The surface covered by this nanobody was mostly helical, with adjoining loops, and mixed hydrophobic side chains with polar and charged ones. It belonged to an IrrE N-terminal-like domain-containing protein from Leuconostoc.

Target sequence: MLKKTEQRPSFKSDAIQEYFERIIYQNKLTILHLHGSAYDPDVVNLNKRVIIINCNYETHFSYDFRVAHEIAHLLHQLSSSNYHRNYFAKVTIEKRAHIDAIQLLLDFYFADLTSQKWRWDNRFNFINTFGLGPLTHLVERLLTPIKKVCE

Starting nanobody sequence: QVQLVETGGGLVQPGGSLRLSCTASGFISIFSSLNWVRQAPGKGLEWLSRIILIAGDTKYADSVKGRFTISRDNAKNTLYLQMNSLQPDDTAVYFCARIPIGLDPTPGAADSWGQGTQVTVSS

The two are predicted to dock like this:
Amino acid sequence: MLKKTEQRPSFKSDAIQEYFERIIYQNKLTILHLHGSAYDPDVVNLNKRVIIINCNYETHFSYDFRVAHEIAHLLHQLSSSNYHRNYFAKVTIEKRAHIDAIQLLLDFYFADLTSQKWRWDNRFNFINTFGLGPLTHLVERLLTPIKKVCE
Amino acid sequence: QVQLVETGGGLVQPGGSLRLSCTASGFISIFSSLNWVRQAPGKGLEWLSRIILIAGDTKYADSVKGRFTISRDNAKNTLYLQMNSLQPDDTAVYFCARIPIGLDPTPGAADSWGQGTQVTVSS
Repeated sequence: MLKKTEQRPSFKSDAIQEYFERIIYQNKLTILHLHGSAYDPDVVNLNKRVIIINCNYETHFSYDFRVAHEIAHLLHQLSSSNYHRNYFAKVTIEKRAHIDAIQLLLDFYFADLTSQKWRWDNRFNFINTFGLGPLTHLVERLLTPIKKVCE
Repeated sequence: QVQLVETGGGLVQPGGSLRLSCTASGFISIFSSLNWVRQAPGKGLEWLSRIILIAGDTKYADSVKGRFTISRDNAKNTLYLQMNSLQPDDTAVYFCARIPIGLDPTPGAADSWGQGTQVTVSS
């Protein structure tokens, strides 16, 4: 079993890793890394507040998006389980996790940029940085004011 | 849905201080920011400050940086704005608002608003 590792650090990975570490610490989470099969996805354990990243998981999504996605799954479900339960749709839960993860990455990536125009103009740089090509439409929707799209 | 209620407004002399509160009832996603926005008489909305719930990070408009401090009490589900060194130009209705994270922190991005609380700075 492989623990948290420094095996693929990068200058961007360092800054976003510090961002994730603050979130993980402040929310009393634990992140673990393992080497499973190429098709075993990342998972969360709600009861133990653990995020498990499969280092061998073959996916187009970046490592950073995968971490953000599992953080979103864990924290959203922990918040919801106390008074709100999503009975109906695994699909709805996954859509929320995608939205929440992208919003977390947007907050990190555009932290010093306040202009809506600037965020829109740089959306493809953001998408490429985090391997979000399959979710391009969702990223573009999230970069416009949210009036029609509800939770 | 979420309901936001501001309190703590009032009349204060120039140079004085005031602390505003915003109490939230209902569910607020941790992937949200809570924001203070004000509207001076006859003017548009001006974003002032926000705190991101998931990480606690804060930001301030240049006009209030150094004088205003945003904070929250998770146990009471309450957002605060400590306002120091108040000047007549700070006279406005102050609102708290929810904005999903990752958006430009402008009033147009808010999807939930309180009713507002009046702050008047006058001798």

All structures and binding effects here came from computation, not from measurement. Residues are numbered sequentially along each chain, not by an antibody scheme. Every mutation was made in the binder, and each design was built on and compared with the baseline, the best design up to that point.

Ile101→Gln with Gly102→Arg, both in CDR3, gave a far poorer predicted binder than the start. Ile101 had rested against the target's Gln103, Leu104 and Asp107, while the backbone of Gly102 hydrogen-bonded to target Arg119. The mutant could not be placed reliably. Lost hydrophobic packing or crowding by the arginine might have been responsible, but the two effects could not be separated.

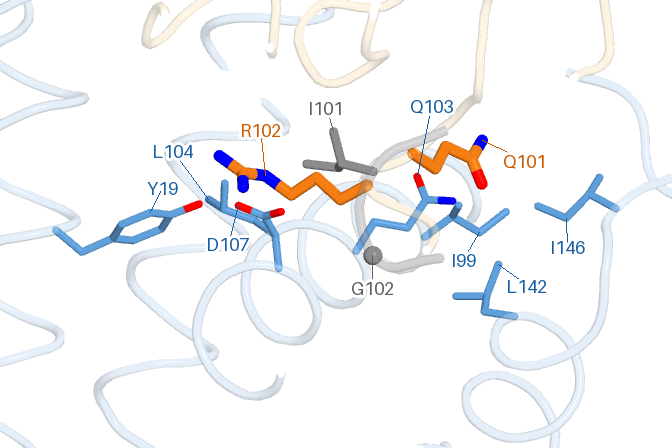
Ile101→Gln and Gly102→Arg laid onto the earlier pose, with old side chains in gray, new ones in orange and target residues, including Gln103, Leu104 and Asp107, in blue. Dashes in these pictures mark polar contacts in a single prediction; some don't hold up in repeat predictions, and the text doesn't count them.

In silico, Phe31→Arg in CDR1 lowered affinity sharply. The phenyl ring had lain against target Ala72 and Asp100, and no dependable binding pose emerged with arginine. Although an aspartate was nearby, the site appeared to value a nonpolar ring over a possible salt bridge.

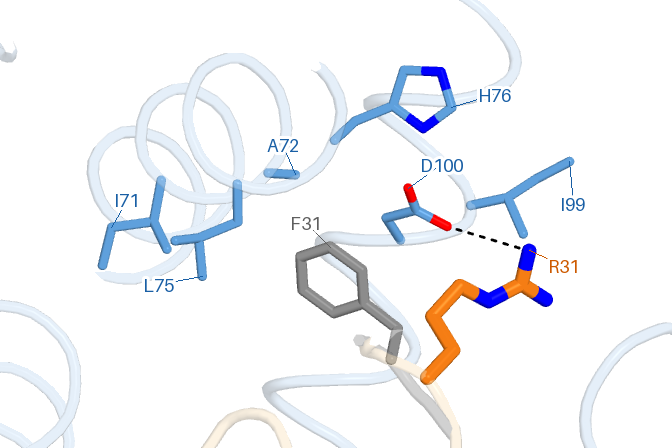
Phe31→Arg beside target Ala72, Leu75 and Asp100.

The Asp104→Tyr form was predicted to grip the target more tightly and became the baseline. In CDR3, the aspartate had contacted target Thr114 and Gln116. Tyrosine kept both and also reached Leu113, Ser115 and Arg119. The broader contact was not necessarily the cause, since removing a charged group that is costly to take out of water could also have helped.

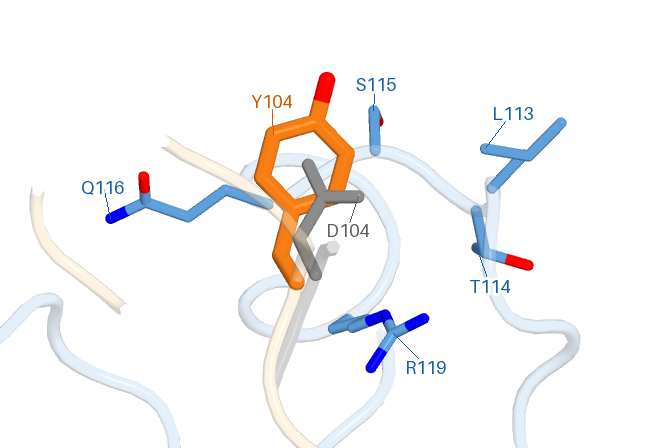
Asp104→Tyr with target Leu113, Thr114, Ser115, Gln116 and Arg119.

Leu103→Gln in CDR3 left predicted binding on par with the baseline and was not kept. Leucine had only grazed target Arg119 and Leu142, and glutamine brushed these along with Pro145 and Ile146. With such light contact, there was probably little hydrophobic packing to lose.

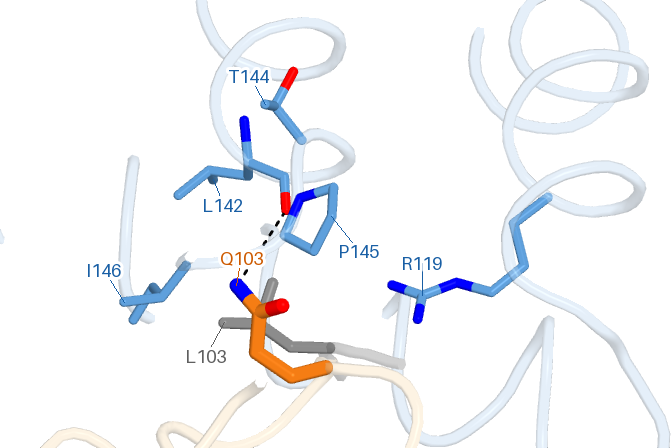
Leu103→Gln near target Arg119, Leu142, Pro145 and Ile146.

In silico, Asp57→Pro with Gly102→Tyr greatly reduced affinity. Asp57 in CDR2 had formed a salt bridge with target Arg22, and Gly102 had its backbone bond to target Arg119. No trustworthy pose was found. Proline removed the charge and restricted the backbone, while tyrosine added bulk where there had been no side chain, so either could have done the damage.

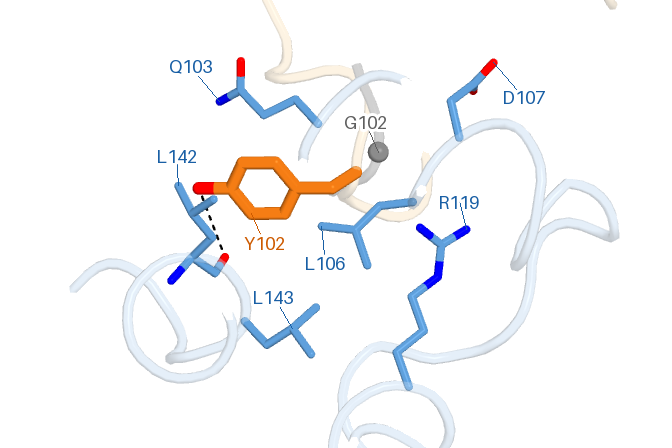
Gly102→Tyr among target Gln103, Leu106, Asp107 and Arg119.

The Pro105→Ser form was expected to hold the target less tightly. This CDR3 proline had only skimmed target Asp112, and serine made no lasting contact. So small a change in contact hardly explained the drop, though proline's rigidity may have helped to shape the loop.

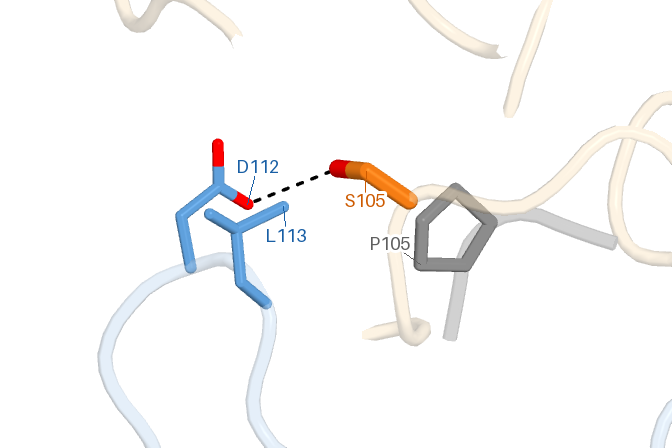
Pro105→Ser near target Asp112 and Leu113.

Asp57→Tyr with Gly102→Tyr made a much poorer binder in the prediction. The salt bridge to target Arg22 was no longer possible, and without a reliable pose the fate of the backbone bond to target Arg119 was unknown. Each design that replaced Gly102 had fared very badly, suggesting little room there, although each also carried a second mutation.

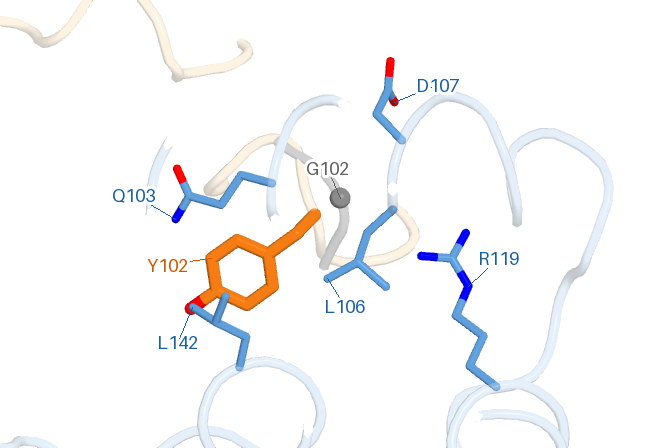
Gly102→Tyr with target Gln103, Asp107, Arg119 and Leu142.

In silico, Ile101→Leu left affinity essentially unaltered, and isoleucine stayed. Leucine lay against the same target residues, Gln103, Leu104 and Asp107. Elsewhere, binder Ala55 gained contact with target Tyr19, binder Leu103 met target Pro145, and the backbone of binder Tyr104 bonded to target Gln116, while binder Phe31 lost contact with target Leu104. Either branched hydrophobic side chain seemed to suit position 101.

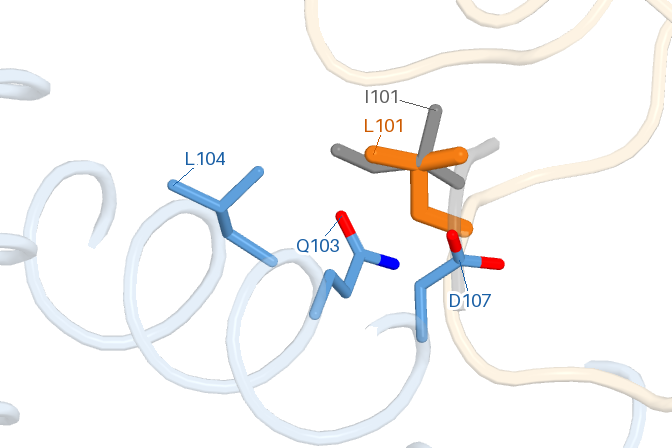
Ile101→Leu against target Gln103, Leu104 and Asp107.

The form carrying Phe31→Tyr and Ile52→Pro was predicted to grip far less tightly. In the baseline, Phe31 nestled among target Ala72, Leu75, Asp100 and Leu104, whereas Ile52 in CDR2 scarcely reached target Asp107. The mutant's placement was uncertain. A hydroxyl in a largely nonpolar site and a proline distorting CDR2 were both plausible causes.

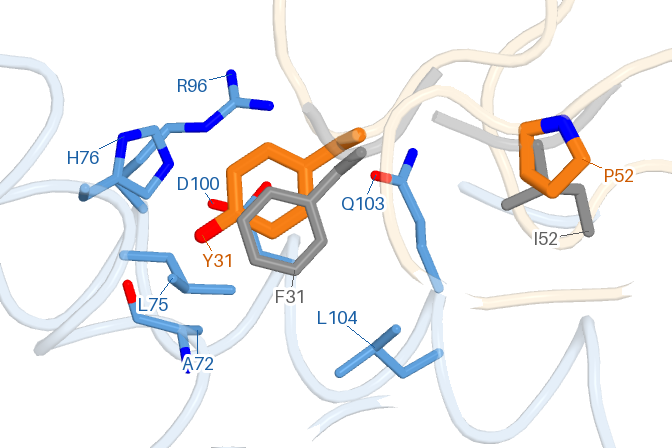
Phe31→Tyr and Ile52→Pro laid onto the earlier pose, with target Ala72, Leu75, Asp100 and Leu104.

Tyr104→Gly gave a better predicted binder and became the baseline. Tyrosine's contacts with target Leu113 through Gln116 disappeared, leaving only a light touch on Arg119. Binder Pro105 now rested on target Thr114, while binder Ile101 lost contact with target Leu104. These contacts did not explain the gain. Because glycine beat tyrosine, which had beaten aspartate, loop freedom and absence of charge may have mattered more here than side-chain packing.

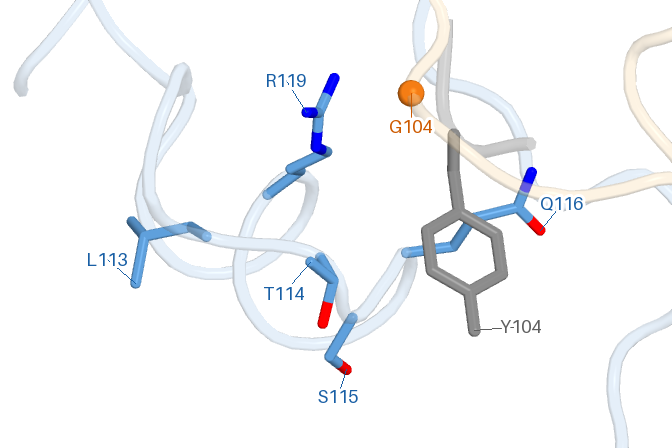
Tyr104→Gly beside target Thr114, Gln116 and Arg119.

In silico, Asp57→Thr with Leu103→Gln raised affinity, and both were carried into the new baseline. Thr57 lay against target Arg22 in place of the salt bridge. Where Leu103 had leaned on target Leu142, the new glutamine hydrogen-bonded to that residue's backbone and, through its own backbone, to target Gln116. Binder Gly102 also gained a backbone bond to the target's Gln103. The added hydrogen bonds may have helped, but neither mutation could take sole credit, as Leu103→Gln had been tried alone only while Tyr104 was present.

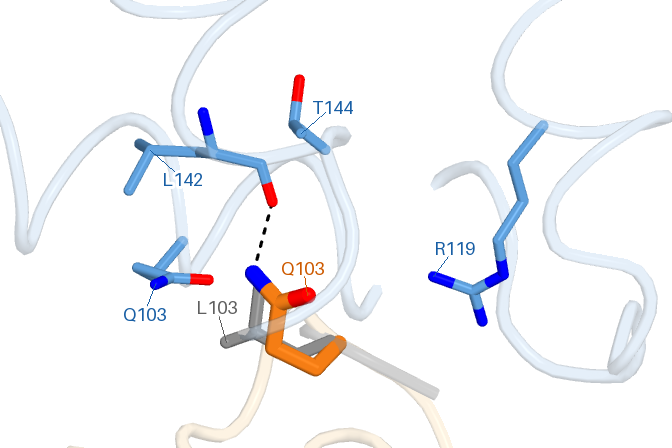
Leu103→Gln with the target's Gln103, Arg119 and Leu142.

The Phe31→Met form had a far weaker computed grip. Methionine still touched target Asp100 and Leu104 but gave up Ala72 and Leu75. Binder Ile30 also lost target Leu75, and hydrogen bonds vanished from binder Lys59 to the backbone of target Ala111 and from binder Gly102 to target Gln103. Hydrophobicity alone was apparently insufficient, perhaps because a flexible chain could not fill the site as the flat ring did.

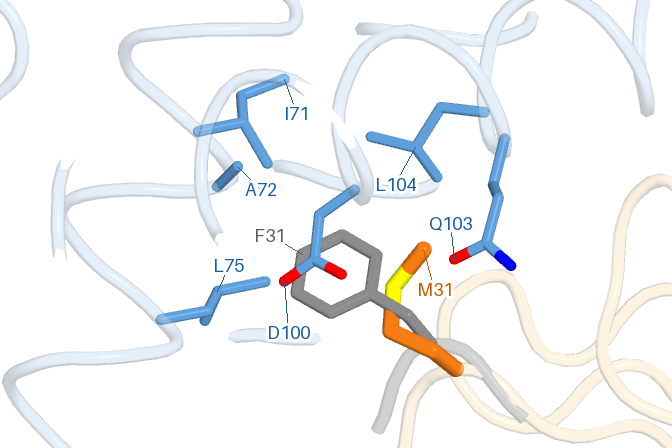
Phe31→Met among target Ala72, Leu75, Asp100 and Leu104.

Phe31→Arg, tried on this newer baseline, again produced a far poorer predicted binder. The ring's contacts with target Ala72, Leu75, Asp100 and Leu104 gave way to a complex that could not be modelled with confidence. The changes in CDR2 and CDR3 had seemingly not eased the dependence on phenylalanine.

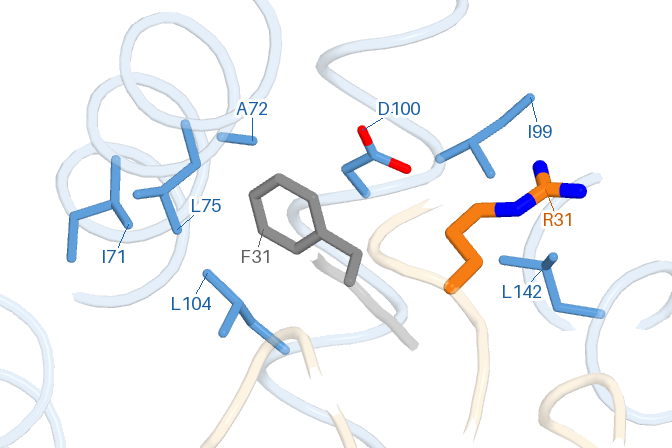
Phe31→Arg with target Ile71, Ala72, Leu75, Asp100 and Leu104.

In silico, Gln103→Glu with Thr106→His in CDR3 made little difference to affinity, and neither was kept. Glutamate lacked the hydrogen bonds to target Gln116 and Leu142 and only brushed the target's Gln103, Arg119 and Leu142. Histidine settled on target Thr114, whereas threonine had grazed Gln116. The bond from binder Lys59 to target Ala111 was also lost. The new packing may have offset these losses, or those bonds may have contributed little.

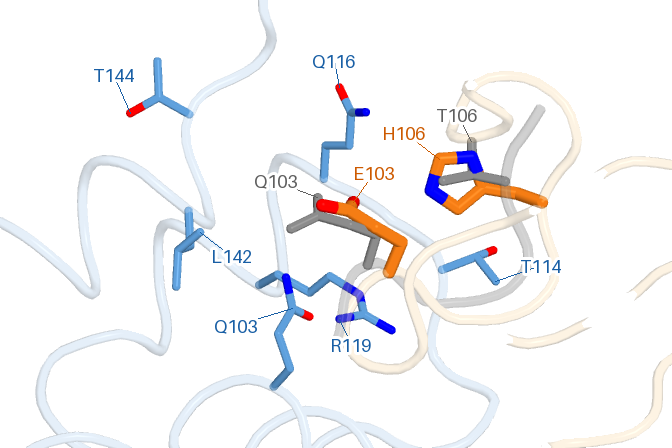
Gln103→Glu and Thr106→His near target Thr114, Gln116, Arg119 and Leu142.

The Gly108→Ser form was modelled as gripping about as tightly as the baseline and was not retained. This CDR3 glycine had made marginal contact with target Ile146, and serine had no consistent partner. Binder Lys59 and Gln103 lost their bonds to target Ala111 and Gln116, respectively, which suggested that neither bond was essential.

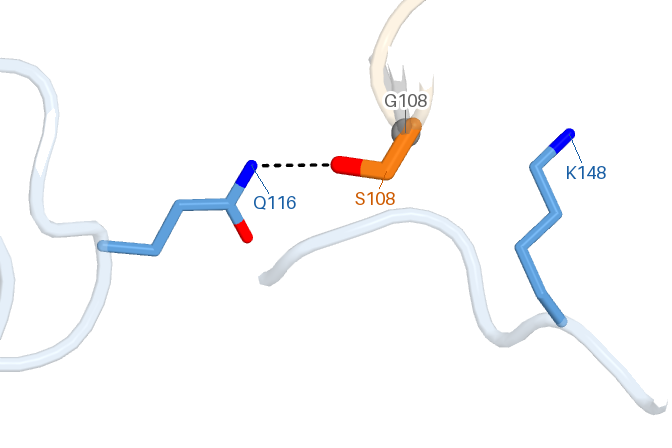
Gly108→Ser with target Gln116 and Lys148.

Phe27→Pro with Thr106→Ile was predicted to bind on par with the baseline, which stayed in place. In CDR1, proline gave up the ring's contact with target Ser79. Isoleucine lay against target Thr114, Gln116 and Arg119, a fuller contact than threonine's light touch on Gln116. Binder Ile30 lost target Leu75, and the same bonds to target Ala111 and Gln116 disappeared. Gains and losses may have cancelled, or all may have been small.

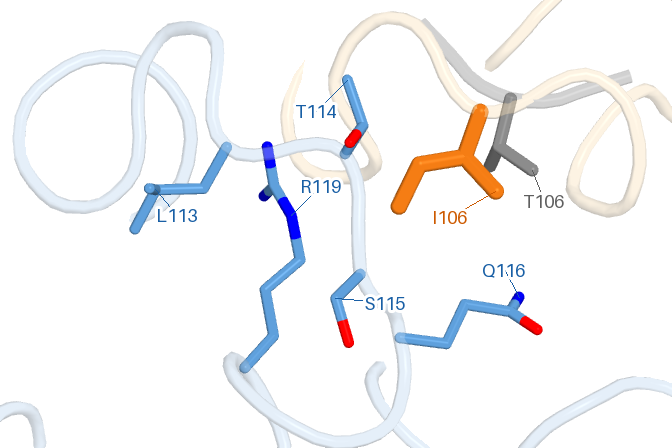
Thr106→Ile beside target Thr114, Gln116 and Arg119.

The best design overall differed from the start by Asp57→Thr, Leu103→Gln and Asp104→Gly. Its predicted binding was far better than that of the start, and its interface was modelled with confidence.

Final nanobody sequence: QVQLVETGGGLVQPGGSLRLSCTASGFISIFSSLNWVRQAPGKGLEWLSRIILIAGTTKYADSVKGRFTISRDNAKNTLYLQMNSLQPDDTAVYFCARIPIGQGPTPGAADSWGQGTQVTVSS

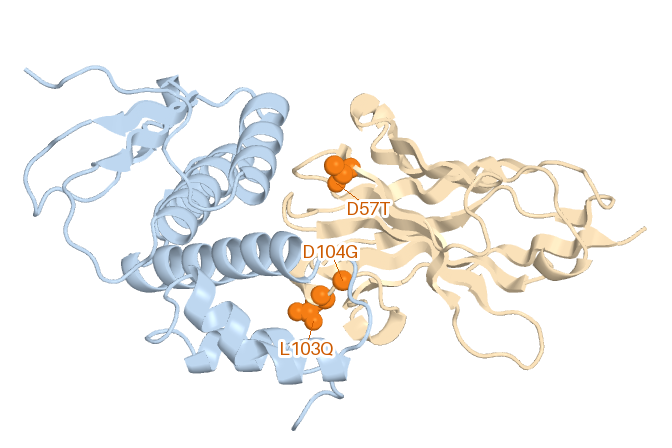
The whole final complex, with the target in pale blue, the binder in pale orange and the side chains that differ from the start as orange spheres.

For this target, the predictions most clearly favored phenylalanine at binder position 31, seated among target Ala72, Leu75, Asp100 and Leu104. In CDR3 they favored isoleucine or leucine at 101 against the helix bearing target Gln103 and Asp107, probably glycine at 102 with its backbone bonded to target Gln103 and Arg119, glycine at 104 and proline at 105. The neutral polar residues Thr57 and Gln103 of the binder were favored as a pair. Binder Arg50 formed a salt bridge with target Asp107, and binder Ile54 lay against target Ile23, Leu75 and Leu104, although neither was tested by mutation.

Binder positions 27, 103, 106 and 108 tolerated the changes tried. The predictions argued against replacing Phe31, even with a hydrophobic methionine, and against aspartate at 104 or serine at 105. They also disfavored every design with a bulky residue at 102, with the caution that this position was never changed alone.